# Minibinder substitutions against a Sphingomonas globin

The target is a globin domain-containing protein from Sphingomonas.

Target sequence: MTPRQIDLVRDSFVHILFAADEASTIFYDRLFALAPESRALFTNDRTVQGRLFMQTLAKIVTGLTAFEAMRPELRALGRRHVAYGAKDHHYAIIGDALRHVVAQFAGADFDPDTDRAWQDAYGLVAQVMIEASHEPHE

Starting binder: QSLAEQIKFNRDLIDFLEDALERIEKKMEAKGGSNEEDDELYDRAKKFLAKKSAEYEKLKKELKKEKQ

Modelled complex:
């Protein structure tokens, strides 16, 4: 990612911070519309799931300026998602749901460059998680 | 999540919000003023920063108690 792309993601994310509960609801509604079978993967109640989602998202977005420092935690997250039943194709669906939420809250700030920046940011994160998910268990 | 991890998260989020406020201010200066949307975003960011700063101080107090 370029420094400009990091700025685009971080600037557009500000819109979501103030509406975290609504943003998480919209995210899961979109996710379950795209992949109804994925409901079974989420055993926490929706309030808890929403808070976990927003906290994880905030950690990733704020950490984009030092991505390599996040790598160990992203690898651990990827390994945990295997235990929860997540498959590789779920990452694409999650990425779509995330961009849907950002587009809704950022409005006019979600231009084509910002959309691309979110795609590239999510691609880096998902690649680290997927690679870790395919490694032999320690 | 450990108390130390929560403190770090709040610190990082505070730093993020301070940077965001500066970028919002610079955008308003560059266009010679602010509109209603800019003012609302700025005010909400300031309120959220104040909230997270208070949470950060509370967490630091709790960490001191754990070390007793």

Every structure and binding outcome here is a computational prediction, not a measurement.

## The two helices and the N-terminus

On the binder's first helix, Phe9 rests on target Gln55, Ala58 and Lys59, while Leu13 packs against target Leu17 and the binder's own Leu17 grazes it. Is predicted binding better, worse or the same with leucine in place of Phe9, phenylalanine in place of Leu13 and isoleucine in place of Leu17?

Result: Far worse. No reliable bound arrangement emerges, so contacts cannot identify the cause. The starting design remains the parent, the best so far, on which each candidate is built.

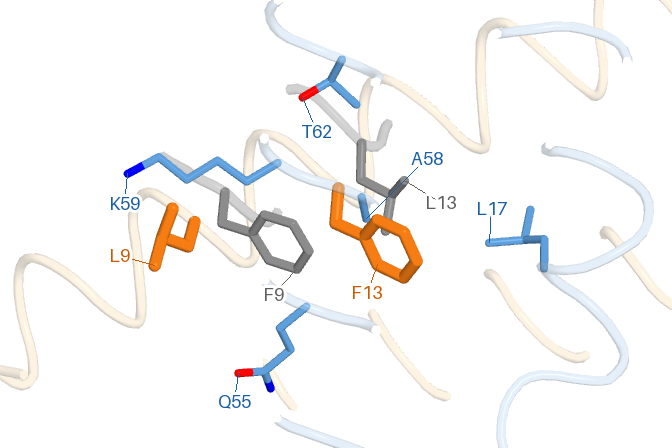
Leucine at binder position 9 and phenylalanine at 13 near target Leu17, Gln55, Ala58, Lys59 and Thr62, with old side chains gray, new ones orange and target residues blue. These views use one predicted model apiece and draw its polar contacts as dashes; the description keeps to bonds found in a majority of the models.

Binder Ala20 just reaches target Val14, and Ala45, on the second helix, brushes target Phe18. Does predicted binding improve with valine in place of Ala20 and tryptophan in place of Ala45?

Result: No, it declines. Val20 meets target Asp11 and Val14, and Trp45 also leans on Val14. Tryptophan may be too bulky here, but its effect is not isolated.

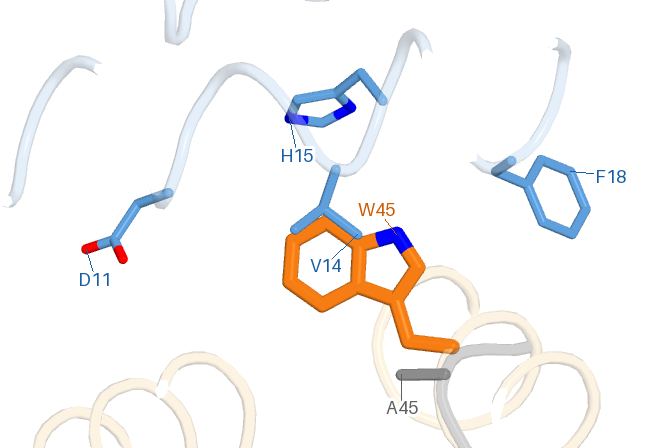
Tryptophan at binder position 45 with target Asp11, Val14, His15 and Phe18.

The binder's N-terminal Gln1 hydrogen-bonds to target Gln55, and its Asp12 skims target Thr62. Is the modelled complex more or less stable with tyrosine in place of Gln1 and asparagine in place of Asp12?

Result: Less stable. Tyr1 only grazes target Gln55 and Lys59, and Asn12 makes no lasting contact. Neither seems to offer much in return for the lost hydrogen bond.

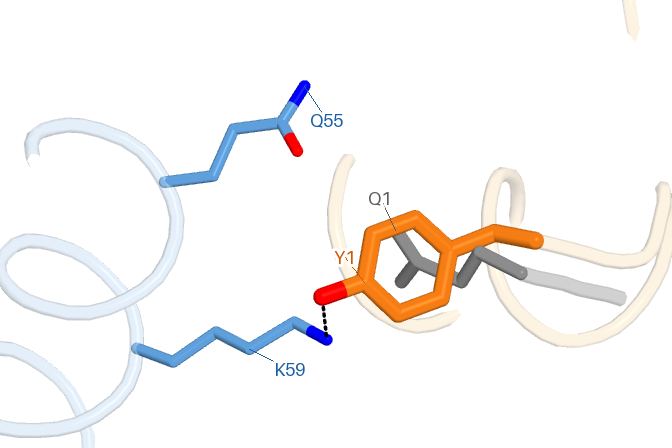
Tyrosine at binder position 1 with target Gln55 and Lys59.

Binder Leu17 lightly touches target Leu17, and Arg44 lies against target Phe18. How do isoleucine in place of Leu17 and valine in place of Arg44 affect predicted binding strength?

Result: It decreases. Ile17 packs against target Leu17 and Phe18, and Val44 still reaches Phe18, so lost contacts are no explanation. Both newcomers branch near the backbone, which helices may accommodate less well.

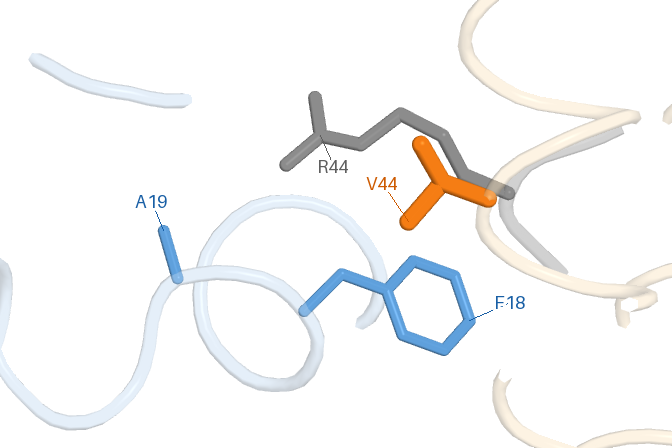
Valine at binder position 44 with target Phe18 and Ala19.

Binder Ala20 grazes target Val14, while Glu62 has no steady partner on the target. How does predicted binding compare with valine in place of Ala20 and glutamine in place of Glu62?

Result: It is better, and this candidate becomes the parent. Val20 packs against target Asp11 and Val14, plausibly filling space that alanine leaves open. Gln62 stays off the interface, though it may contribute. The same valine in the earlier pair casts suspicion on Trp45.

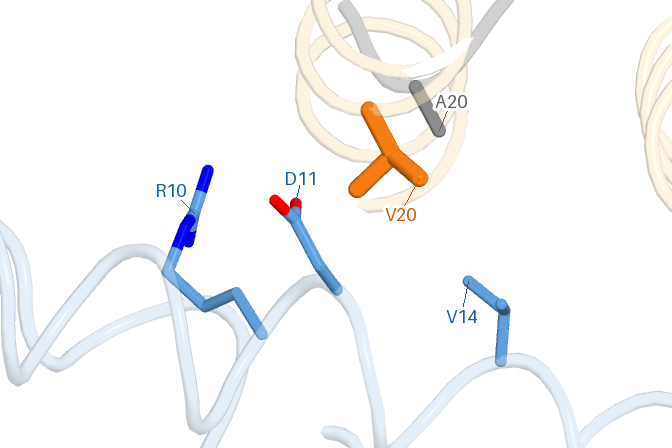
Valine at binder position 20 with target Arg10, Asp11 and Val14.

## Charged and aromatic contacts

In this parent, binder Leu17 rests on target Phe18, and Arg23 forms salt bridges with target Asp7 and Asp11, close to the like-charged Arg10. Do isoleucine in place of Leu17 and lysine in place of Arg23 improve predicted binding?

Result: No, it declines sharply. Ile17 retains its contact and Lys23 both salt bridges, but packing on target Asp7 goes, as does Val20's on target Asp11. Arginine's broad, flat tip may span the two acids better, although isoleucine could share the blame.

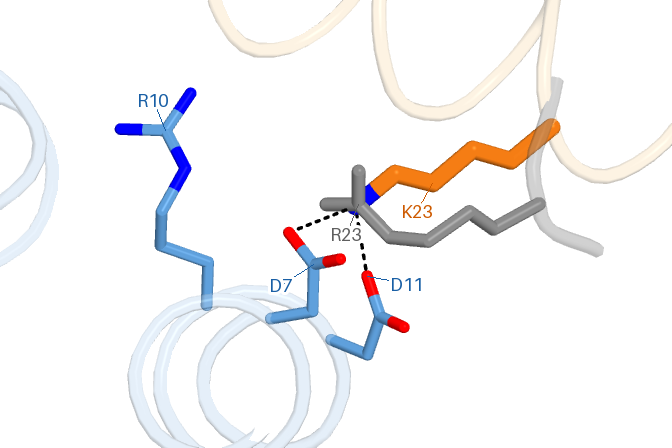
Lysine at binder position 23 with target Asp7, Arg10 and Asp11.

Binder Phe9 sits on target Ala58 and Lys59, and Asp19 pairs with target Arg10 near the like-charged Asp7. Would tyrosine in place of both Phe9 and Asp19 make the modelled complex more or less stable?

Result: Much less stable. Tyr9 holds its neighbours and adds target Gln55, while Tyr19 exchanges the salt bridge for a hydrogen bond to target Asp7. Losing the charge pair may be costly, as may placing a hydroxyl in a packing site.

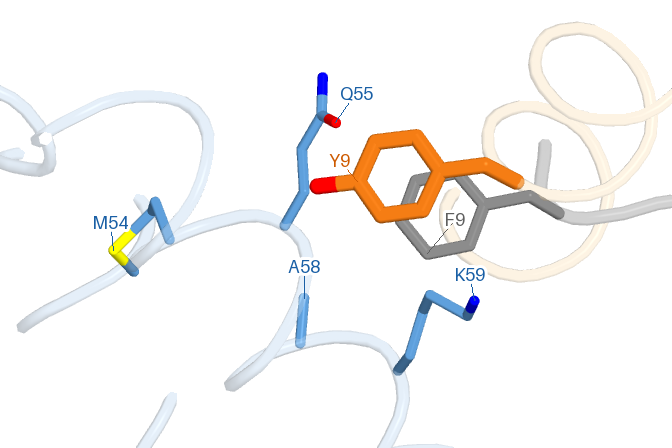
Tyrosine at binder position 9 with target Met54, Gln55, Ala58 and Lys59.

Binder Leu17 and Arg44 both contact target Phe18, Arg44 also hydrogen-bonding to its backbone, while Asp19 pairs with target Arg10. What happens to predicted binding strength with tyrosine in place of both Leu17 and Asp19, and serine in place of Arg44?

Result: It falls steeply, and no dependable pose is found. Removing two polar anchors while adding bulky rings may be too much at once.

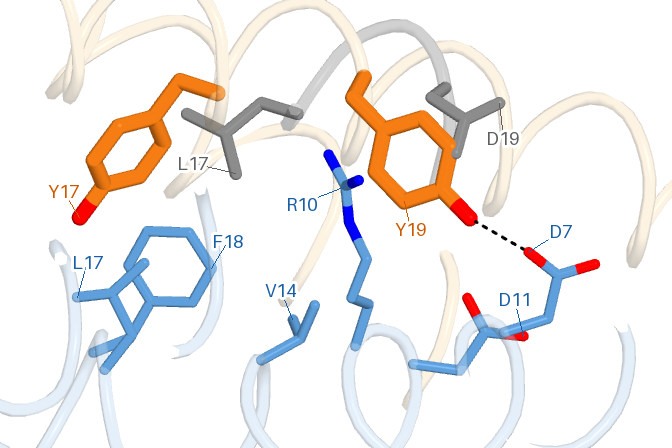
Tyrosines at binder positions 17 and 19 with target Asp7, Arg10, Asp11, Val14, Leu17 and Phe18.

Binder Gln1 hydrogen-bonds to target Gln55, and Phe48 covers target Leu17 and Phe18. Is predicted binding better, worse or unchanged with methionine in place of Gln1 and leucine in place of Phe48?

Result: Better, and both substitutions carry forward. Met1 only brushes target Gln55 and Lys59, so that hydrogen bond appears dispensable. Leu48 keeps both hydrophobic partners, and binder Phe16 regains target Leu17. The smaller leucine may let the helices settle more comfortably.

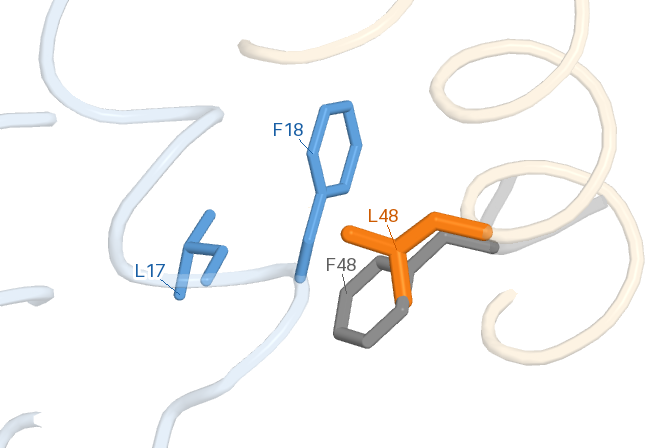
Leucine at binder position 48 with target Leu17 and Phe18.

Binder Arg23 bridges target Asp7 and Asp11, and Arg44 packs against target Phe18. Does predicted binding improve with asparagine in place of Arg23 and phenylalanine in place of Arg44?

Result: No, it drops heavily. Phe44 contacts target Leu17 and Phe18, but Asn23 hardly reaches target Asp11. Short and neutral, it cannot form the salt bridges, which is the likeliest cost.

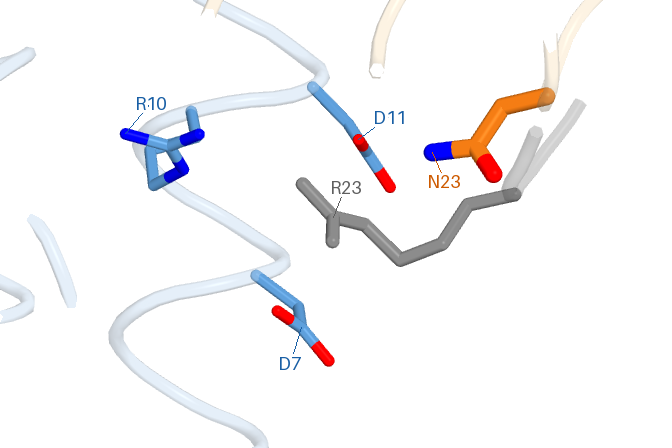
Asparagine at binder position 23 with target Asp7, Arg10 and Asp11.

Binder Phe9 lies across target Gln55, Ala58 and Lys59, while Lys31 and Ser53 make no stable contact. How stable is the modelled complex with leucine in place of Phe9, alanine in place of Lys31 and glutamine in place of Ser53?

Result: About as stable as the parent, which stays. Leu9 keeps the same partners, and the other two remain uninvolved. Position 9 apparently does not require a ring.

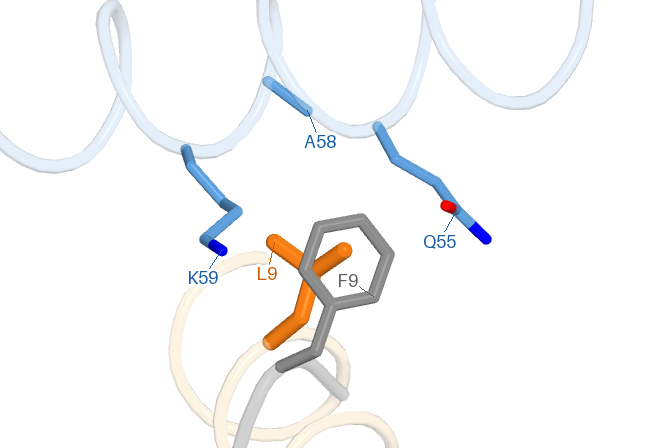
Leucine at binder position 9 with target Gln55, Ala58 and Lys59.

Binder Leu13 grazes target Leu17 and Thr62, Arg23 pairs with target Asp7 and Asp11, and Ala45 contacts target Phe18. What do valine in place of Leu13, asparagine in place of Arg23 and isoleucine in place of Ala45 do to predicted binding strength?

Result: It decreases greatly. Val13 just touches target Ala58, Ile45 meets target Val14 and Phe18, and Asn23 has no steady partner. Extra hydrophobic contact again seems a poor trade for the salt bridges.

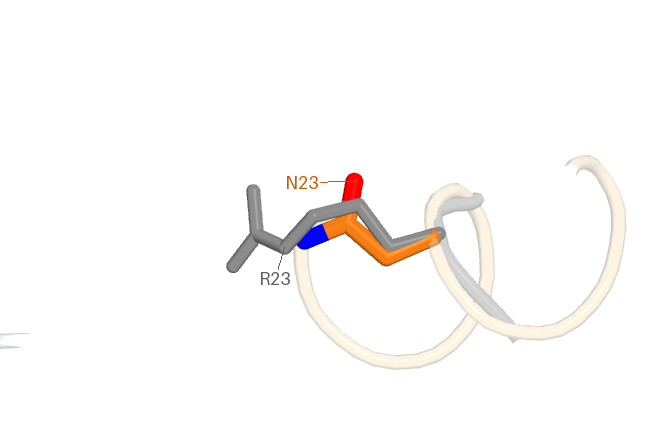
Asparagine at binder position 23, with the old binder laid onto the new pose and no target residue near enough to draw.

Binder Phe9 packs against target Gln55, Ala58 and Lys59, and Arg23 holds target Asp7 and Asp11. How does predicted binding fare with tyrosine in place of Phe9 and leucine in place of Arg23?

Result: Far worse, with no trustworthy pose. Leucine has no charge to offer the two acids, a likely cause, although Tyr9 has now appeared in two large losses.

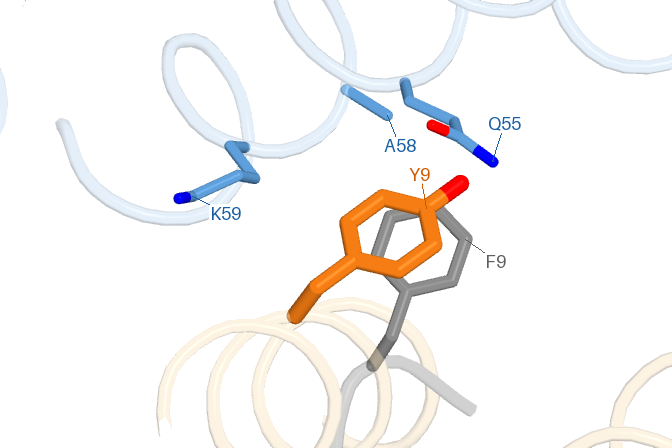
Tyrosine at binder position 9 with target Gln55, Ala58 and Lys59.

## The hydrophobic patch and its margins

Binder Leu13 skims target Leu17 and Thr62, and binder Leu17 skims target Val14. Is predicted binding improved by phenylalanine in place of Leu13 and isoleucine in place of Leu17?

Result: No, it is much weaker. Phe13 packs against target Leu17 and Thr62, and Ile17 grazes target Val14 and Leu17. Binder Phe16 leaves target Leu17 for Val61, suggesting that the ring displaces a neighbour, though Ile17 has also accompanied only losses.

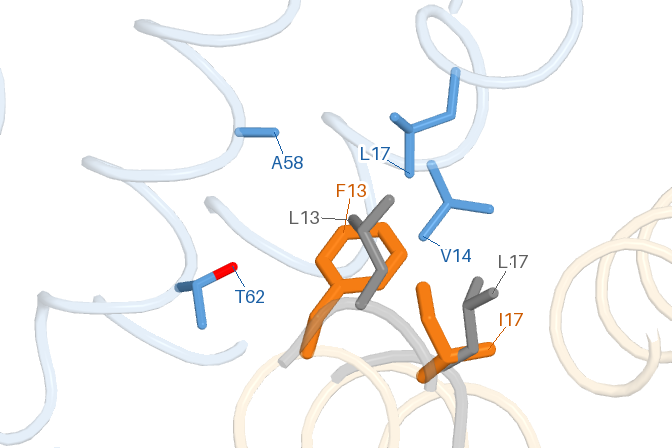
Phenylalanine at binder position 13 and isoleucine at 17 with target Val14, Leu17, Ala58 and Thr62.

Binder Leu41 contacts target Phe18, and Leu48 contacts target Leu17 and Phe18. Would phenylalanine in place of both leucines make the modelled complex more or less stable?

Result: Less stable. Phe41 reaches target Val14, His15 and Phe18, and Phe48 keeps the same partners. Broader contact brings no benefit, perhaps because rigid rings fit this surface less well. That agrees with the earlier gain involving Leu48.

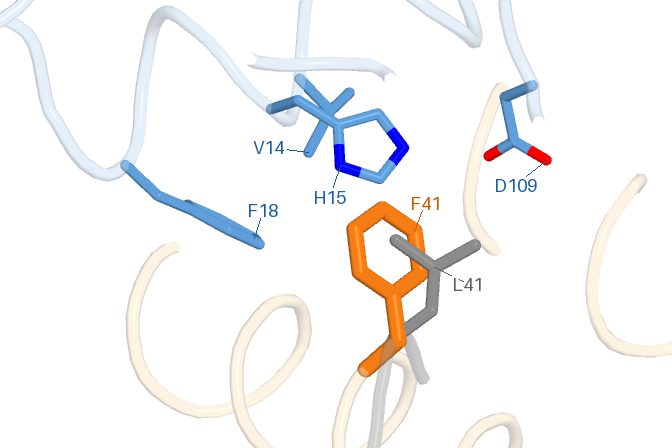
Phenylalanine at binder position 41 with target Val14, His15, Phe18 and Asp109.

Binder Leu21 and Ile24, on the first helix, and Glu36, at the start of the second, have no steady target contacts. How does predicted binding strength respond to alanine in place of Leu21, threonine in place of Ile24 and proline in place of Glu36?

Result: It increases, making this the parent. The new residues stay off the target, but binder Glu37 now meets target Ala108, Glu40 meets target His15, and Leu41 shifts from target Phe18 toward Asp11. Smaller side chains and a helix-starting proline may reposition the second helix, though no single substitution can be credited.

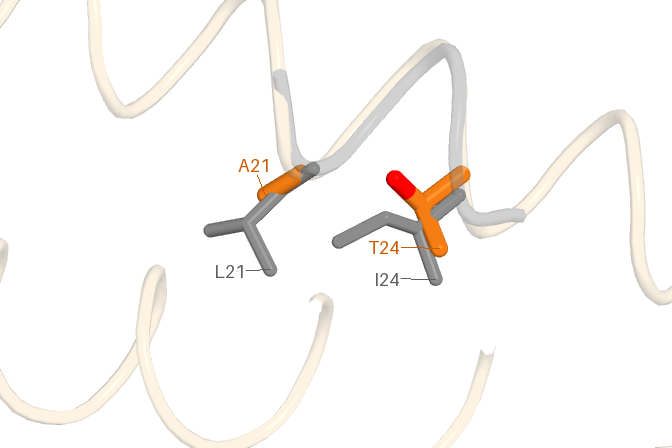
Alanine at binder position 21 and threonine at 24, with no target residue close enough to draw.

Binder Leu13 brushes target Leu17, Ala58 and Thr62, Lys27 forms a salt bridge with target Asp11, and Leu41 packs against target Asp11, Val14 and His15. Is predicted binding better, worse or the same with phenylalanine in place of all three?

Result: Far worse, and the complex cannot be modelled with confidence. Crowding and the removal of a charge pair are both plausible causes.

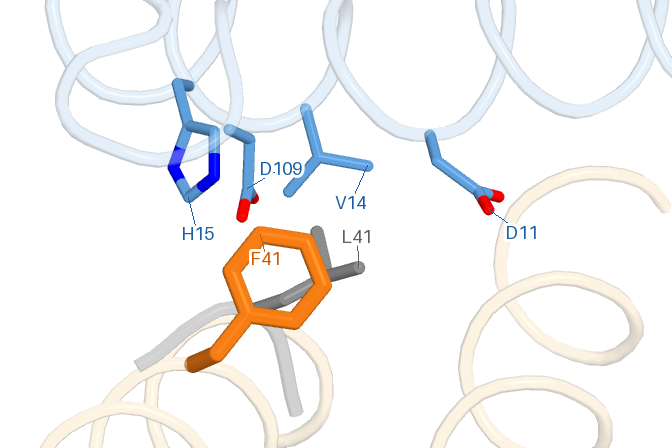
Phenylalanine at binder position 41, with the candidate laid onto the parent's pose beside target Asp11, Val14, His15 and Asp109.

Neither Gln6 nor Ser53 of the binder consistently touches the target. Does predicted binding improve with glutamate in place of Gln6 and glutamine in place of Ser53?

Result: No, it is on a par, and the parent stays. Both positions remain clear of the target, which probably explains their tolerance.

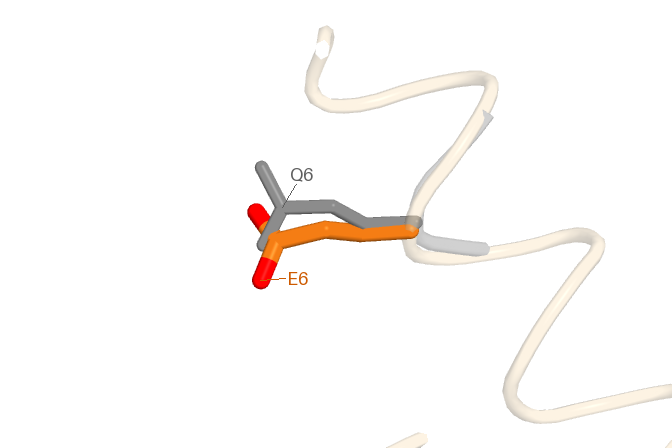
Glutamate at binder position 6, with no target residue within drawing range.

Binder Leu13 lightly touches target Leu17, Ala58 and Thr62, while loop residue Asn35 and second-helix Lys61 lack steady contacts. Is the modelled complex more or less stable with isoleucine in place of Leu13, aspartate in place of Asn35 and arginine in place of Lys61?

Result: About equally stable, so the parent is retained. Ile13 makes the same light contacts, and the others make no lasting ones. Matching leucine's size seems sufficient at position 13.

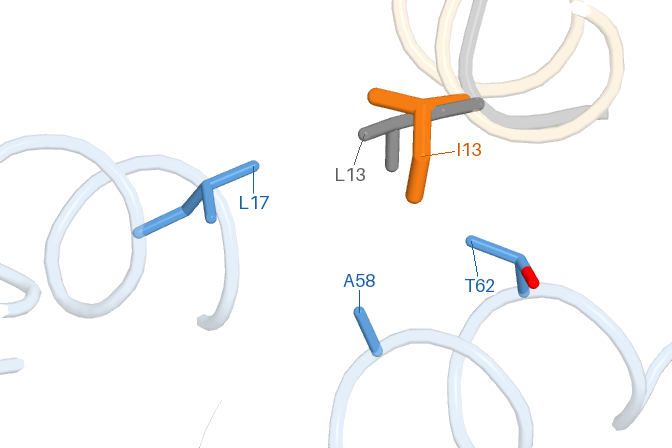
Isoleucine at binder position 13 with target Leu17, Ala58 and Thr62.

## The whole interface

The best design carries Met1, Val20, Ala21, Thr24, Pro36, Leu48 and Gln62. Its interface is confidently modelled, and its predicted binding is far better than that of the starting binder.

Final binder: MSLAEQIKFNRDLIDFLEDVAERTEKKMEAKGGSNPEDDELYDRAKKLLAKKSAEYEKLKKQLKKEKQ

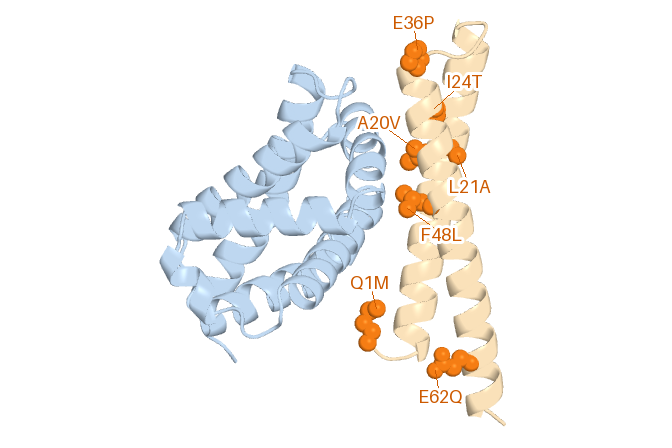
The final complex, with the target pale blue, the binder pale orange and side chains that differ from the start as orange spheres.

The predictions favor a hydrophobic centre with matched charges beside it. Binder Phe16, never substituted, lies against target Arg10, Phe13, Val14 and Thr62. Phenylalanine or leucine at binder position 9 covers target Gln55, Ala58 and Lys59. Medium aliphatic side chains suit the rest: Val20 and Leu41 around target Val14, and Leu48 on target Leu17 and Phe18.

Among the binder's charged residues, the predictions favor keeping Arg23 against target Asp7 and Asp11, Lys27 against target Asp11, Asp19 against target Arg10, and Arg44 beside target His15 and Phe18. Every candidate replacing Arg23 fares far worse, even with lysine.

They disfavor tyrosine at binder position 9, added rings at 13 and 41, bulk at 45 and replacement of binder Leu17, although each was tested only alongside other substitutions. More contact alone does not ensure better predicted binding, while changes away from the interface can help, apparently by adjusting how the helices sit.